# Varying an antibody Fv against cytochrome c6

Target, cytochrome c6: ADIENGERIFTANCAACHAGGNNVIMPEKTLKKDALEANGMNAVSAITYQVTNGKNAMPAFGGRLSDSDIEDVANYVLSQSEQGWD

Starting Fv (heavy chain H: and light chain L:, each numbered sequentially): VH: EVQLVQSGAEVKKPGESLKISCKGSGYTFTSYSIGWVRQMPGKGLEWMGIIYLEGSNTRYSPSFQGQVTISADKSITTAYLQWSSLKASDTAMYYCARLDPKTSYDYWGQGTLVTVSS VL: DIVMTQTPLSSPVTLGQPASISCRSSQSLEELDVHILLSWLQQRPGQPPRLLIYDTSKRASGVPDRFSGSGAGTDFTLKISRVEAEDVGVYYCMQSSPLRATFGGGTKVEIK

The predicted pose of the binder on its target:
């Protein structure tokens, strides 16, 4: 996976809601390591599924972003969660 | 079948309070957000705000912040729009609409006409 | 805030002839840090709005194929290939994200 591309995708599509690994809409459902683990989202496959299909207020990116872009951003999110988002 | 059914038309006087409703059916209510839209007589559409039903967090258009309250009762799959003190300028048609993550505002209620006059 | 500007304000059309409606945004919808969808709504006289087109060009369920959407960046177009009597009404473009929506001013389509 291309983490650099994942960061580009995140910045262009996700940061309004998720900058710094936060969640503007659901403040308790962050992208930080403990929140991902608690919500069963600490795997690339879980993140790619949600990015592809959307959930609640989170838009679906399937068809808008390529499958490789979605994989890259999912790996970026996981990588950032392990590093604490800074 | 997805439906949003709104409460009936209201005739009120300035200064009175009002709470109108939007009942969702045919889908999992808490999996979608509900937005509210105003249409003044003979005018276009104005987004007022939204409630996110996984929790109960709300966001408002700056023009409506502090003017109305959006809320919901998940046990009866119903969203609400309310005023503590109506003004004549609140006379309008009010719509609720469901926000879908893939298709945006895909289902709309039938509207609730609110008339505020002396 | 993103301003959506529609032209024309009114589009009188002969039955069976095409109609074209333009929508321009004050900012590119592709260069923001949030996922924004461009949609088109139809409001027939006395009725609530109805989703016609979402994500620029995708037809909502039950929408006839004479309706098509296109565009990118700041410029978007709704086309009706052959206007029918049931197409009379006001059409709105809408930009939406999980955080907000704004609407164009509307274009009235009517039969002349």
């Amino acid at each position: 996976a291309d983490i650099e591309n994942g960061e580009r995708i995140f910045t262009a599509n996700c940061a309004a809601c998720h900058a710094g690994g936060n969640n503007v809409i659901m403040p308790e459902k962050t992208l930080k390591k403990d929140a991902l683990e608690a919500n069963g989202m600490n795997a690339v496959s879980a993140i790619t599924y949600q990015v592809t299909n959307g959930k609640n207020a989170m838009p679906a990116f399937g068809g808008r972003l390529s499958d490789s872009d979605i994989e890259d951003v999912a790996n970026y999110v996981l990588s950032q969660s392990e590093q604490g988002w800074d | 079948e997805v439906q949003l059914v709104q409460s009936g038309a209201e005739v009120k006087k300035p200064g009175e309070s009002l709470k109108i409703s939007c009942k969702g059916s045919g889908y999992t209510f808490t999996s979608y957000s509900i937005g509210w839209v105003r249409q003044m007589p003979g005018k276009g559409l104005e987004w007022m705000g939204i409630i996110y039903l996984e929790g109960s967090n709300t966001r408002y258009s700056p023009s409506f912040q502090g003017q109305v309250t959006i809320s919901a009762d998940k046990s009866i799959t119903t969203a609400y729009l309310q005023w503590s003190s109506l003004k004549a300028s609140d006379t309008a048609m009010y719509y609720c609409a469901r926000l879908d993550p893939k298709t945006s505002y895909d289902y709309w209620g039938q509207g609730t006409l609110v008339t505020v006059s002396s | 805030d993103i301003v959506m500007t529609q032209t024309p304000l009114s589009s009188p059309v002969t039955l069976g002839q095409p109609a074209s409606i333009s929508c321009r945004s004050s900012q590119s919808l592709e260069e923001l840090d949030v996922h924004i969808l461009l949609s088109w709504l139809q409001q027939r006289p006395g009725q609530p709005p109805r989703l016609l087109i979402y994500d620029t060009s995708k037809r909502a369920s039950g929408v006839p194929d004479r309706f098509s959407g296109s565009g990118a960046g700041t410029d978007f177009t709704l086309k009706i290939s052959r206007v029918e009597a049931e197409d009379v009404g006001v059409y709105y473009c809408m930009q939406s994200s999980p955080l907000r929506a704004t609407f164009g001013g509307g274009t009235k389509v009517e039969i002349k």

All structures and binding outcomes here were predicted by computation rather than measured.

## Design 1: H:Tyr32→Ala and H:Gly55→Asn

With H:Tyr32→Ala and H:Gly55→Asn, predicted binding was weaker than for the running best, the starting Fv. H:Tyr32 in CDR-H1 had grazed target Asn56, and H:Gly55 in CDR-H2 target Met26. The variant could not be placed reliably, and neither substitution could be blamed alone.

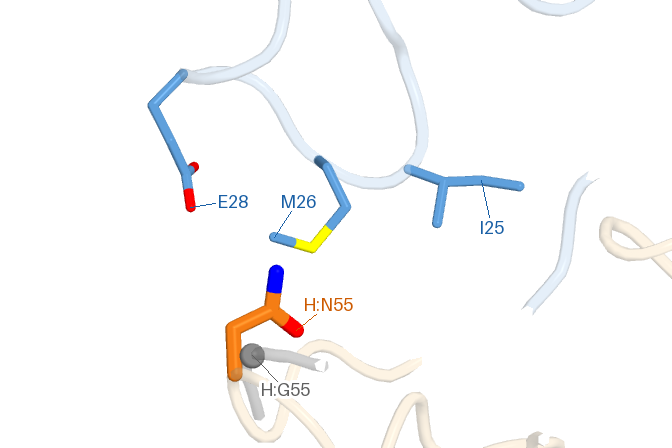
H:Gly55→Asn overlaid on the earlier pose, with the old side chain gray, the new one orange and target Ile25, Met26 and Glu28 blue. Each close-up shows one of several predicted models, with close polar atoms joined by dashes; the description keeps to bonds found in a majority of the models.

## Design 2: L:Pro98→Ile and L:Leu99→His

The prediction placed L:Pro98→Ile with L:Leu99→His below the running best. In CDR-L3, the proline had rested on target Ala57 and Pro59, the leucine on Cys17 and Ile25. The new pose was uncertain, but a less rigid, more polar loop may have suited this nonpolar patch poorly.

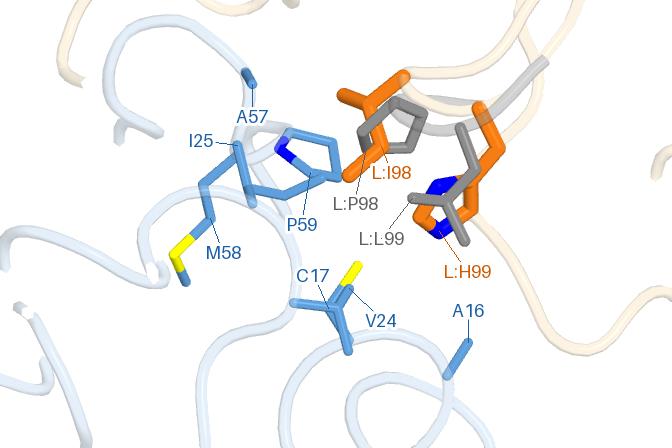
L:Pro98→Ile and L:Leu99→His with target Cys17, Ile25, Ala57 and Pro59.

## Design 3: H:Tyr52→Phe

After H:Tyr52→Phe, the binder was expected to hold on more loosely than the running best. This CDR-H2 tyrosine had packed against target Ile25 and Ala57. Phenylalanine lacks only the hydroxyl, so that group apparently mattered, though no dependable pose showed why.

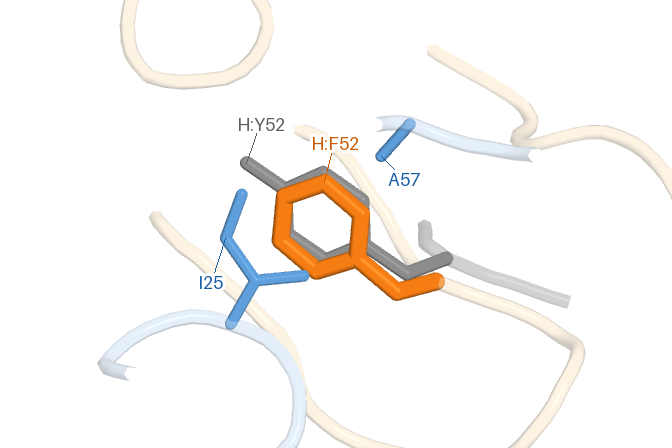
H:Tyr52→Phe with target Ile25 and Ala57.

## Design 4: L:Leu37→Phe

For L:Leu37→Phe, predicted binding improved, and the substitution was kept. The CDR-L1 leucine had made no consistent contact, whereas phenylalanine just reached target Pro59 and Arg64. Aromatic rings pair well with both proline and arginine, which may explain the gain.

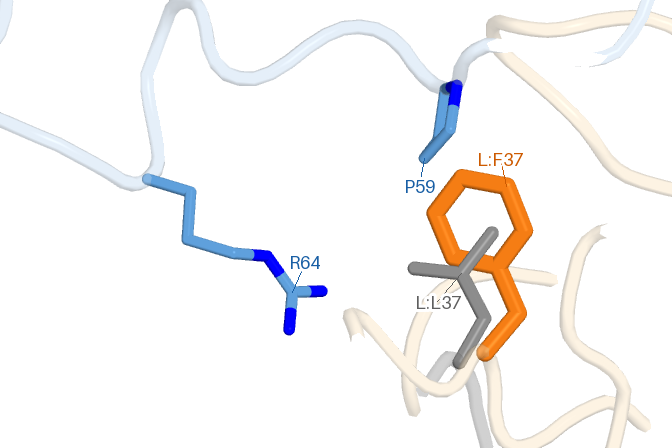
L:Leu37→Phe with target Pro59 and Arg64.

## Design 5: H:Tyr52→Trp

H:Tyr52→Trp was computed to reduce affinity sharply. No trustworthy pose emerged, but the larger ring may not have fitted where tyrosine had lain against target Ile25 and Ala57.

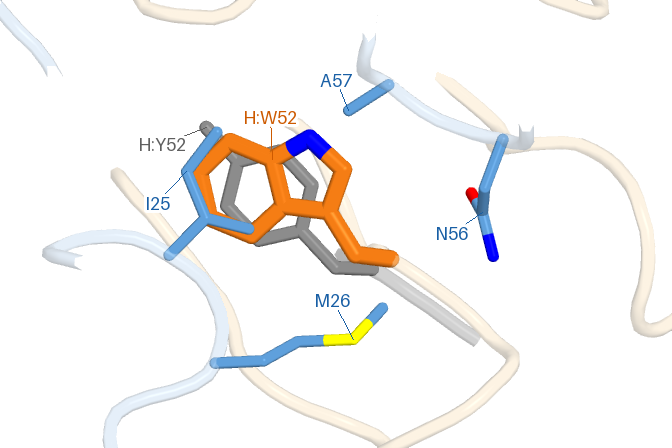
H:Tyr52→Trp with target Ile25, Met26, Asn56 and Ala57.

## Design 6: H:Tyr52→Gly and H:Asn57→Ile

Against the running best, H:Tyr52→Gly with H:Asn57→Ile was predicted to bind far more weakly. CDR-H2 lost both the tyrosine ring and the asparagine that had hydrogen-bonded to the backbone of target Ile25. Either loss could have contributed, and the new pose was unresolved.

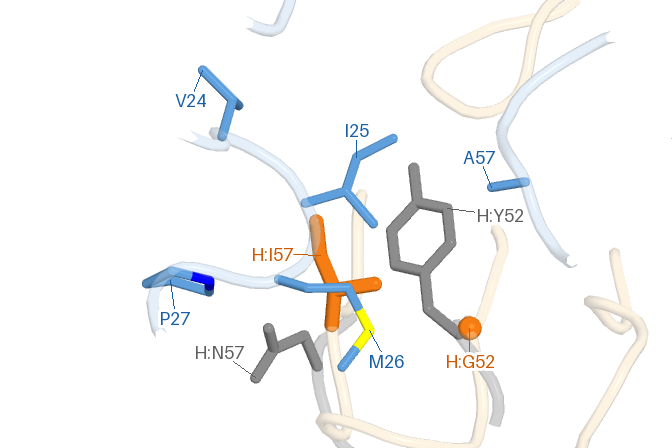
H:Tyr52→Gly and H:Asn57→Ile overlaid on the earlier pose, with target Ile25, Met26 and Ala57.

## Design 7: H:Ser33→Gly and L:Leu99→Phe

Modelling put H:Ser33→Gly with L:Leu99→Phe far below the running best. The CDR-H1 serine had brushed target Ala57, while the leucine had sat against Cys17 and Ile25. Added flexibility or crowding were plausible causes, but the new contacts could not be established.

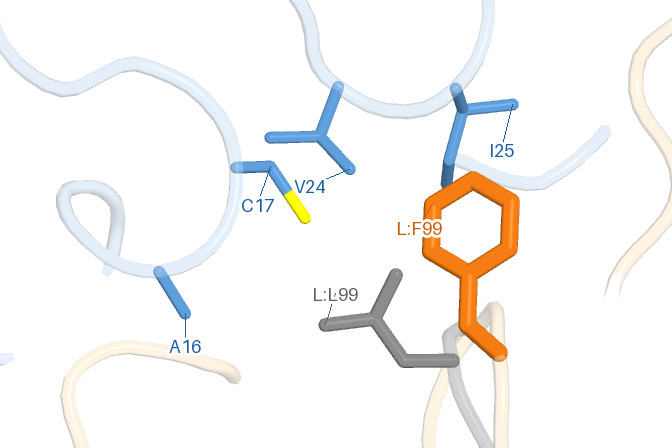
L:Leu99→Phe overlaid on the earlier pose, with target Cys17 and Ile25.

## Design 8: H:Asn57→Glu and L:Phe37→Asp

After H:Asn57→Glu and L:Phe37→Asp, the predicted grip was much looser than that of the running best. Carboxylates replaced the amide bonded to target Ile25 and the ring beside Pro59 and Arg64. Perhaps neither could fill its predecessor's role, though the pose was too uncertain to tell.

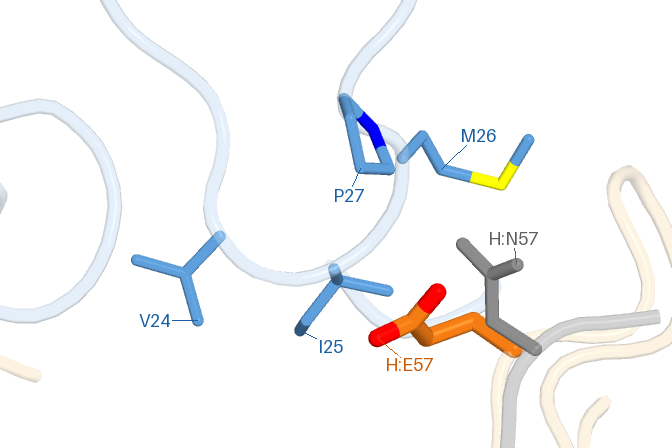
H:Asn57→Glu overlaid on the earlier pose, with target Ile25, Met26 and Pro27.

## Design 9: L:Ile36→Tyr

For L:Ile36→Tyr, computed binding stayed about the same, so isoleucine remained. A glancing CDR-L1 contact with target Arg64 became a hydrogen bond from the binder's backbone. However, L:Asp33 lost its backbone bonds to target Ala15 and Ala16, possibly cancelling the benefit.

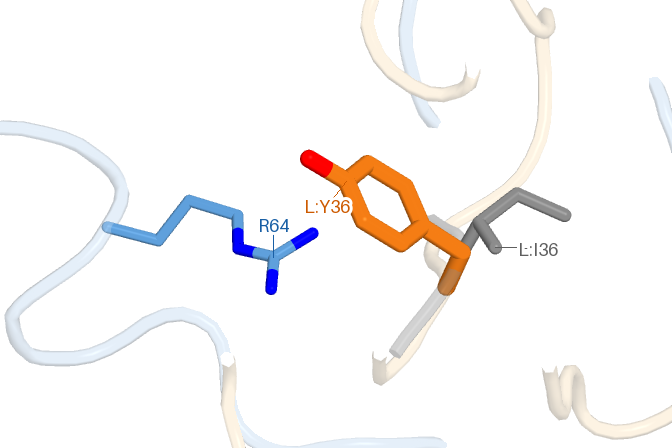
L:Ile36→Tyr with target Arg64.

## Design 10: L:Asp55→Thr

L:Asp55→Thr was predicted to be roughly affinity-neutral and was not kept. A CDR-L2 salt bridge to target Arg64 dwindled to a light touch, while L:Phe37 settled onto target Pro59. Either that packing compensated or the bridge was worth little.

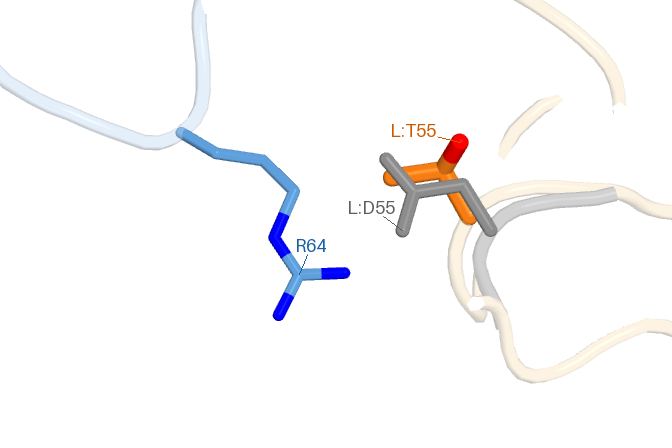
L:Asp55→Thr with target Arg64.

## Design 11: L:His35→Val

The L:His35→Val variant was modelled as binding tighter than the running best, and replaced it. The CDR-L1 histidine had packed against target Pro59, Phe61 and Arg64 and hydrogen-bonded to Arg64. Valine kept the packing but traded that bond for one between its backbone and that of target Asn13.

L:Glu31 also gained a salt bridge to target Arg8, and L:Phe37 packed against Pro59 and Arg64, suggesting that the loop had seated better.

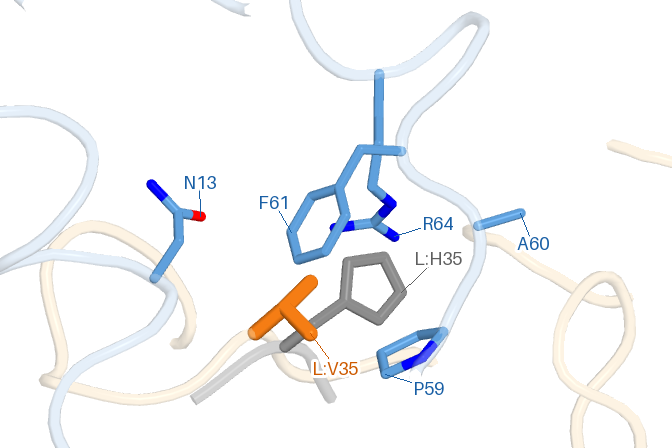
L:His35→Val with target Asn13, Pro59, Phe61 and Arg64.

## Design 12: L:Asp33→Gly and L:Ile36→Pro

The prediction placed L:Asp33→Gly with L:Ile36→Pro above the running best, and both were carried forward. Glycine kept aspartate's backbone bonds to target Ala15 and Ala16 and added Cys14. Proline, like isoleucine, only skimmed target Arg64. The backbones of L:Val34 and L:Val35 gained bonds to target Ala12 and Arg64, respectively.

A reshaped CDR-L1 may have fitted the target's helix more closely. That apparently outweighed losing the Arg8 salt bridge and the packing of H:Pro101 on target Gly54 and L:Val35 on Pro59. Neither substitution was tested alone.

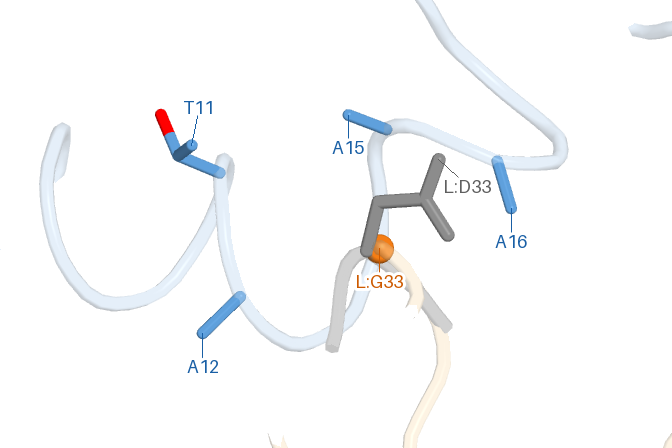
L:Asp33→Gly with target Thr11, Ala12, Ala15 and Ala16.

## Design 13: H:Ser31→Asp

After H:Ser31→Asp, the binder was expected to hold on about as tightly as the running best, which stood. Both residues only grazed target Asn56 from CDR-H1. Added packing by H:Glu54 on target Lys29 and H:Pro101 on Gly54 brought no evident advantage.

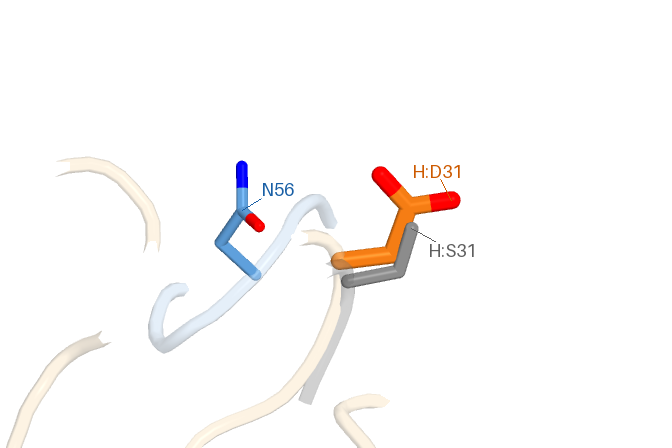
H:Ser31→Asp with target Asn56.

## Design 14: H:Ser31→Asp and L:Val35→His

For H:Ser31→Asp with L:Val35→His, predicted binding improved, and both were kept. Histidine retained valine's backbone bond to target Arg64 and added a hydrogen bond to Asn13. L:Gly33 gained a backbone bond to target Ala12, while H:Pro101 packed against Gly54 and L:Pro98 against Ile25. L:Val34 lost its packing on target Ala16, and L:Asp55 its salt bridge.

Since H:Ser31→Asp alone had been neutral, histidine probably drove the gain, perhaps with the aspartate's help. Valine had been preferred in design 11, so the better residue here seemed to depend on the surrounding loop.

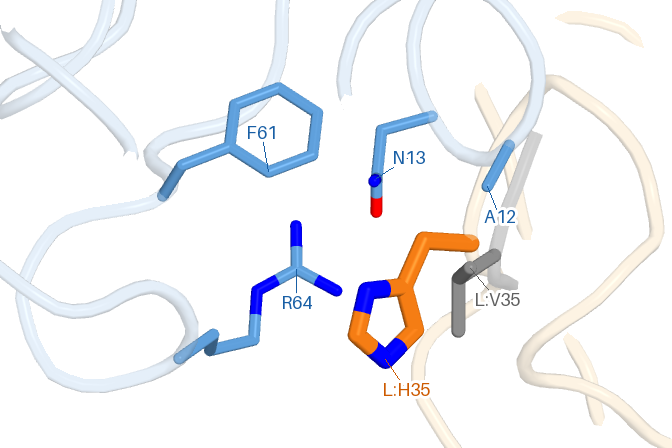
L:Val35→His with target Ala12, Asn13, Phe61 and Arg64.

## Design 15: L:Pro98→Ser

L:Pro98→Ser was computed to reduce affinity. Serine still packed against target Ala57 and hydrogen-bonded to its backbone, but gave up Ile25 and Pro59. Proline's nonpolar packing seemed worth more than this bond and a new one from H:Lys102 to target Asn53.

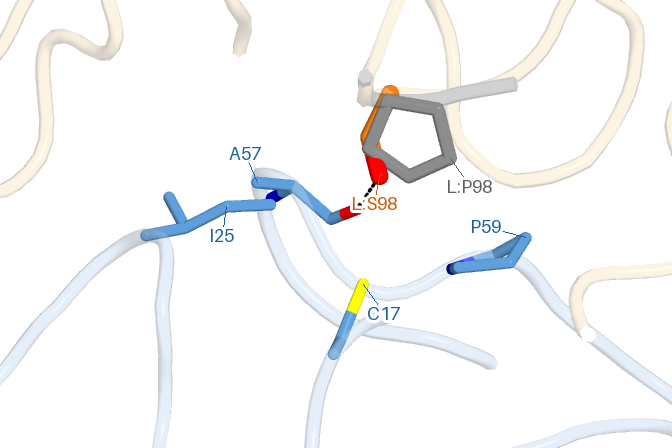
L:Pro98→Ser with target Ile25, Ala57 and Pro59.

## Design 16: H:Asn57→Tyr

Against the running best, H:Asn57→Tyr was predicted to bind more weakly. Tyrosine lay along target Met26, Pro27 and Glu28 and hydrogen-bonded to Glu28, but the bond to the Ile25 backbone disappeared. A well-placed amide apparently counted for more than broader contact.

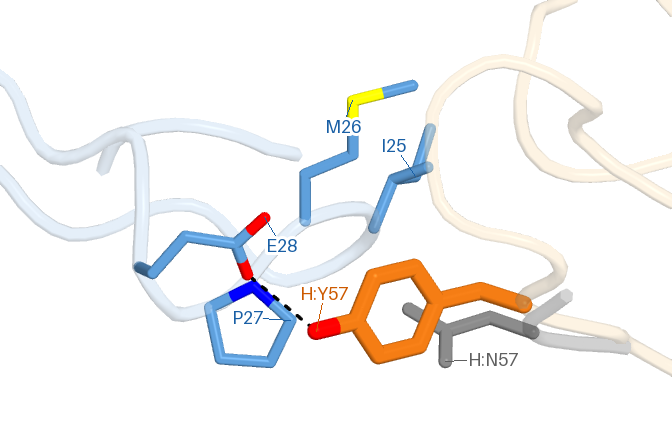
H:Asn57→Tyr with target Ile25, Met26, Pro27 and Glu28.

## Design 17: H:Pro101→Met

Modelling put H:Pro101→Met far below the running best. Methionine kept proline's packing on target Gly54 and Pro59 and its backbone bond to Ala60, and also reached Lys55. The light chain even gained contacts with target Arg64. The contacts did not explain the drop, though proline may have held CDR-H3 in shape.

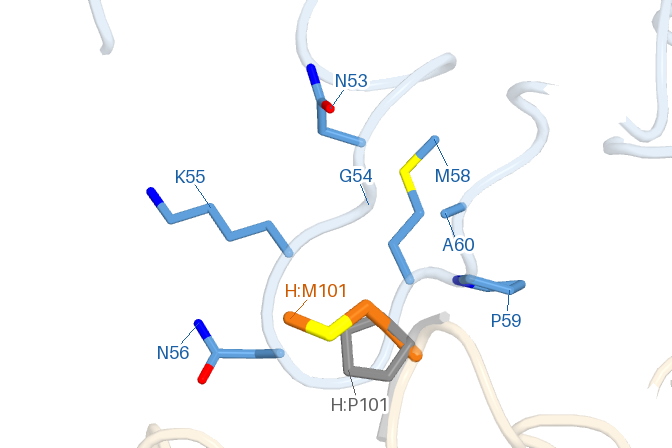
H:Pro101→Met with target Gly54, Lys55, Pro59 and Ala60.

## What the target wants from a binder

Design 14 was the overall best, predicted to bind far better than the start. It carried H:Ser31→Asp, L:Asp33→Gly, L:Ile36→Pro and L:Leu37→Phe, and its interface was modelled with confidence.

Final sequence: VH: EVQLVQSGAEVKKPGESLKISCKGSGYTFTDYSIGWVRQMPGKGLEWMGIIYLEGSNTRYSPSFQGQVTISADKSITTAYLQWSSLKASDTAMYYCARLDPKTSYDYWGQGTLVTVSS VL: DIVMTQTPLSSPVTLGQPASISCRSSQSLEELGVHPFLSWLQQRPGQPPRLLIYDTSKRASGVPDRFSGSGAGTDFTLKISRVEAEDVGVYYCMQSSPLRATFGGGTKVEIK

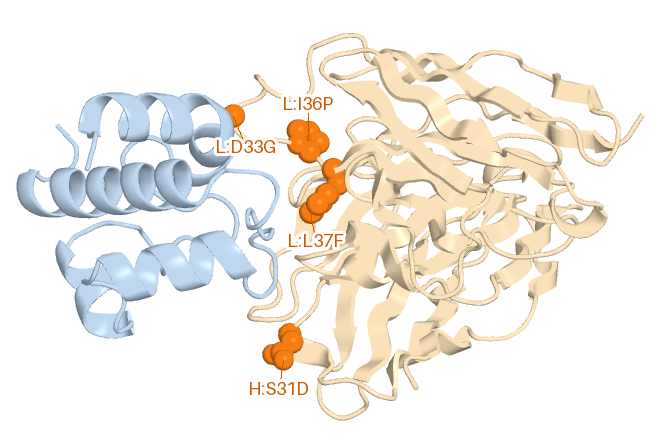
The final complex, with the target pale blue, the binder pale orange and side chains that differ from the start as orange spheres.

The predictions favored snug packing around target Ile25, Ala57 and Pro59, supplied by H:Tyr52, H:Pro101, L:Pro98 and L:Leu99. Beside this patch they preferred a small amide, H:Asn57, bonded to the target's backbone. H:Glu54 formed a salt bridge with target Lys29 and H:Lys102 lay against Asn53 and Ala60, though neither was varied.

In CDR-L1, they favored L:Gly33 paired with L:Pro36, the glycine bonding backbone to backbone with the target's Ala12–Ala16 stretch. In that setting they preferred a hydrogen-bonding L:His35 between target Asn13 and Arg64. Near Arg64, the aromatic L:Phe37 helped, whereas the charge of L:Asp55 appeared dispensable.

The predictions argued against replacing H:Tyr52, even with another aromatic, and against giving up H:Pro101, L:Pro98 or H:Asn57, even for side chains that made new contacts.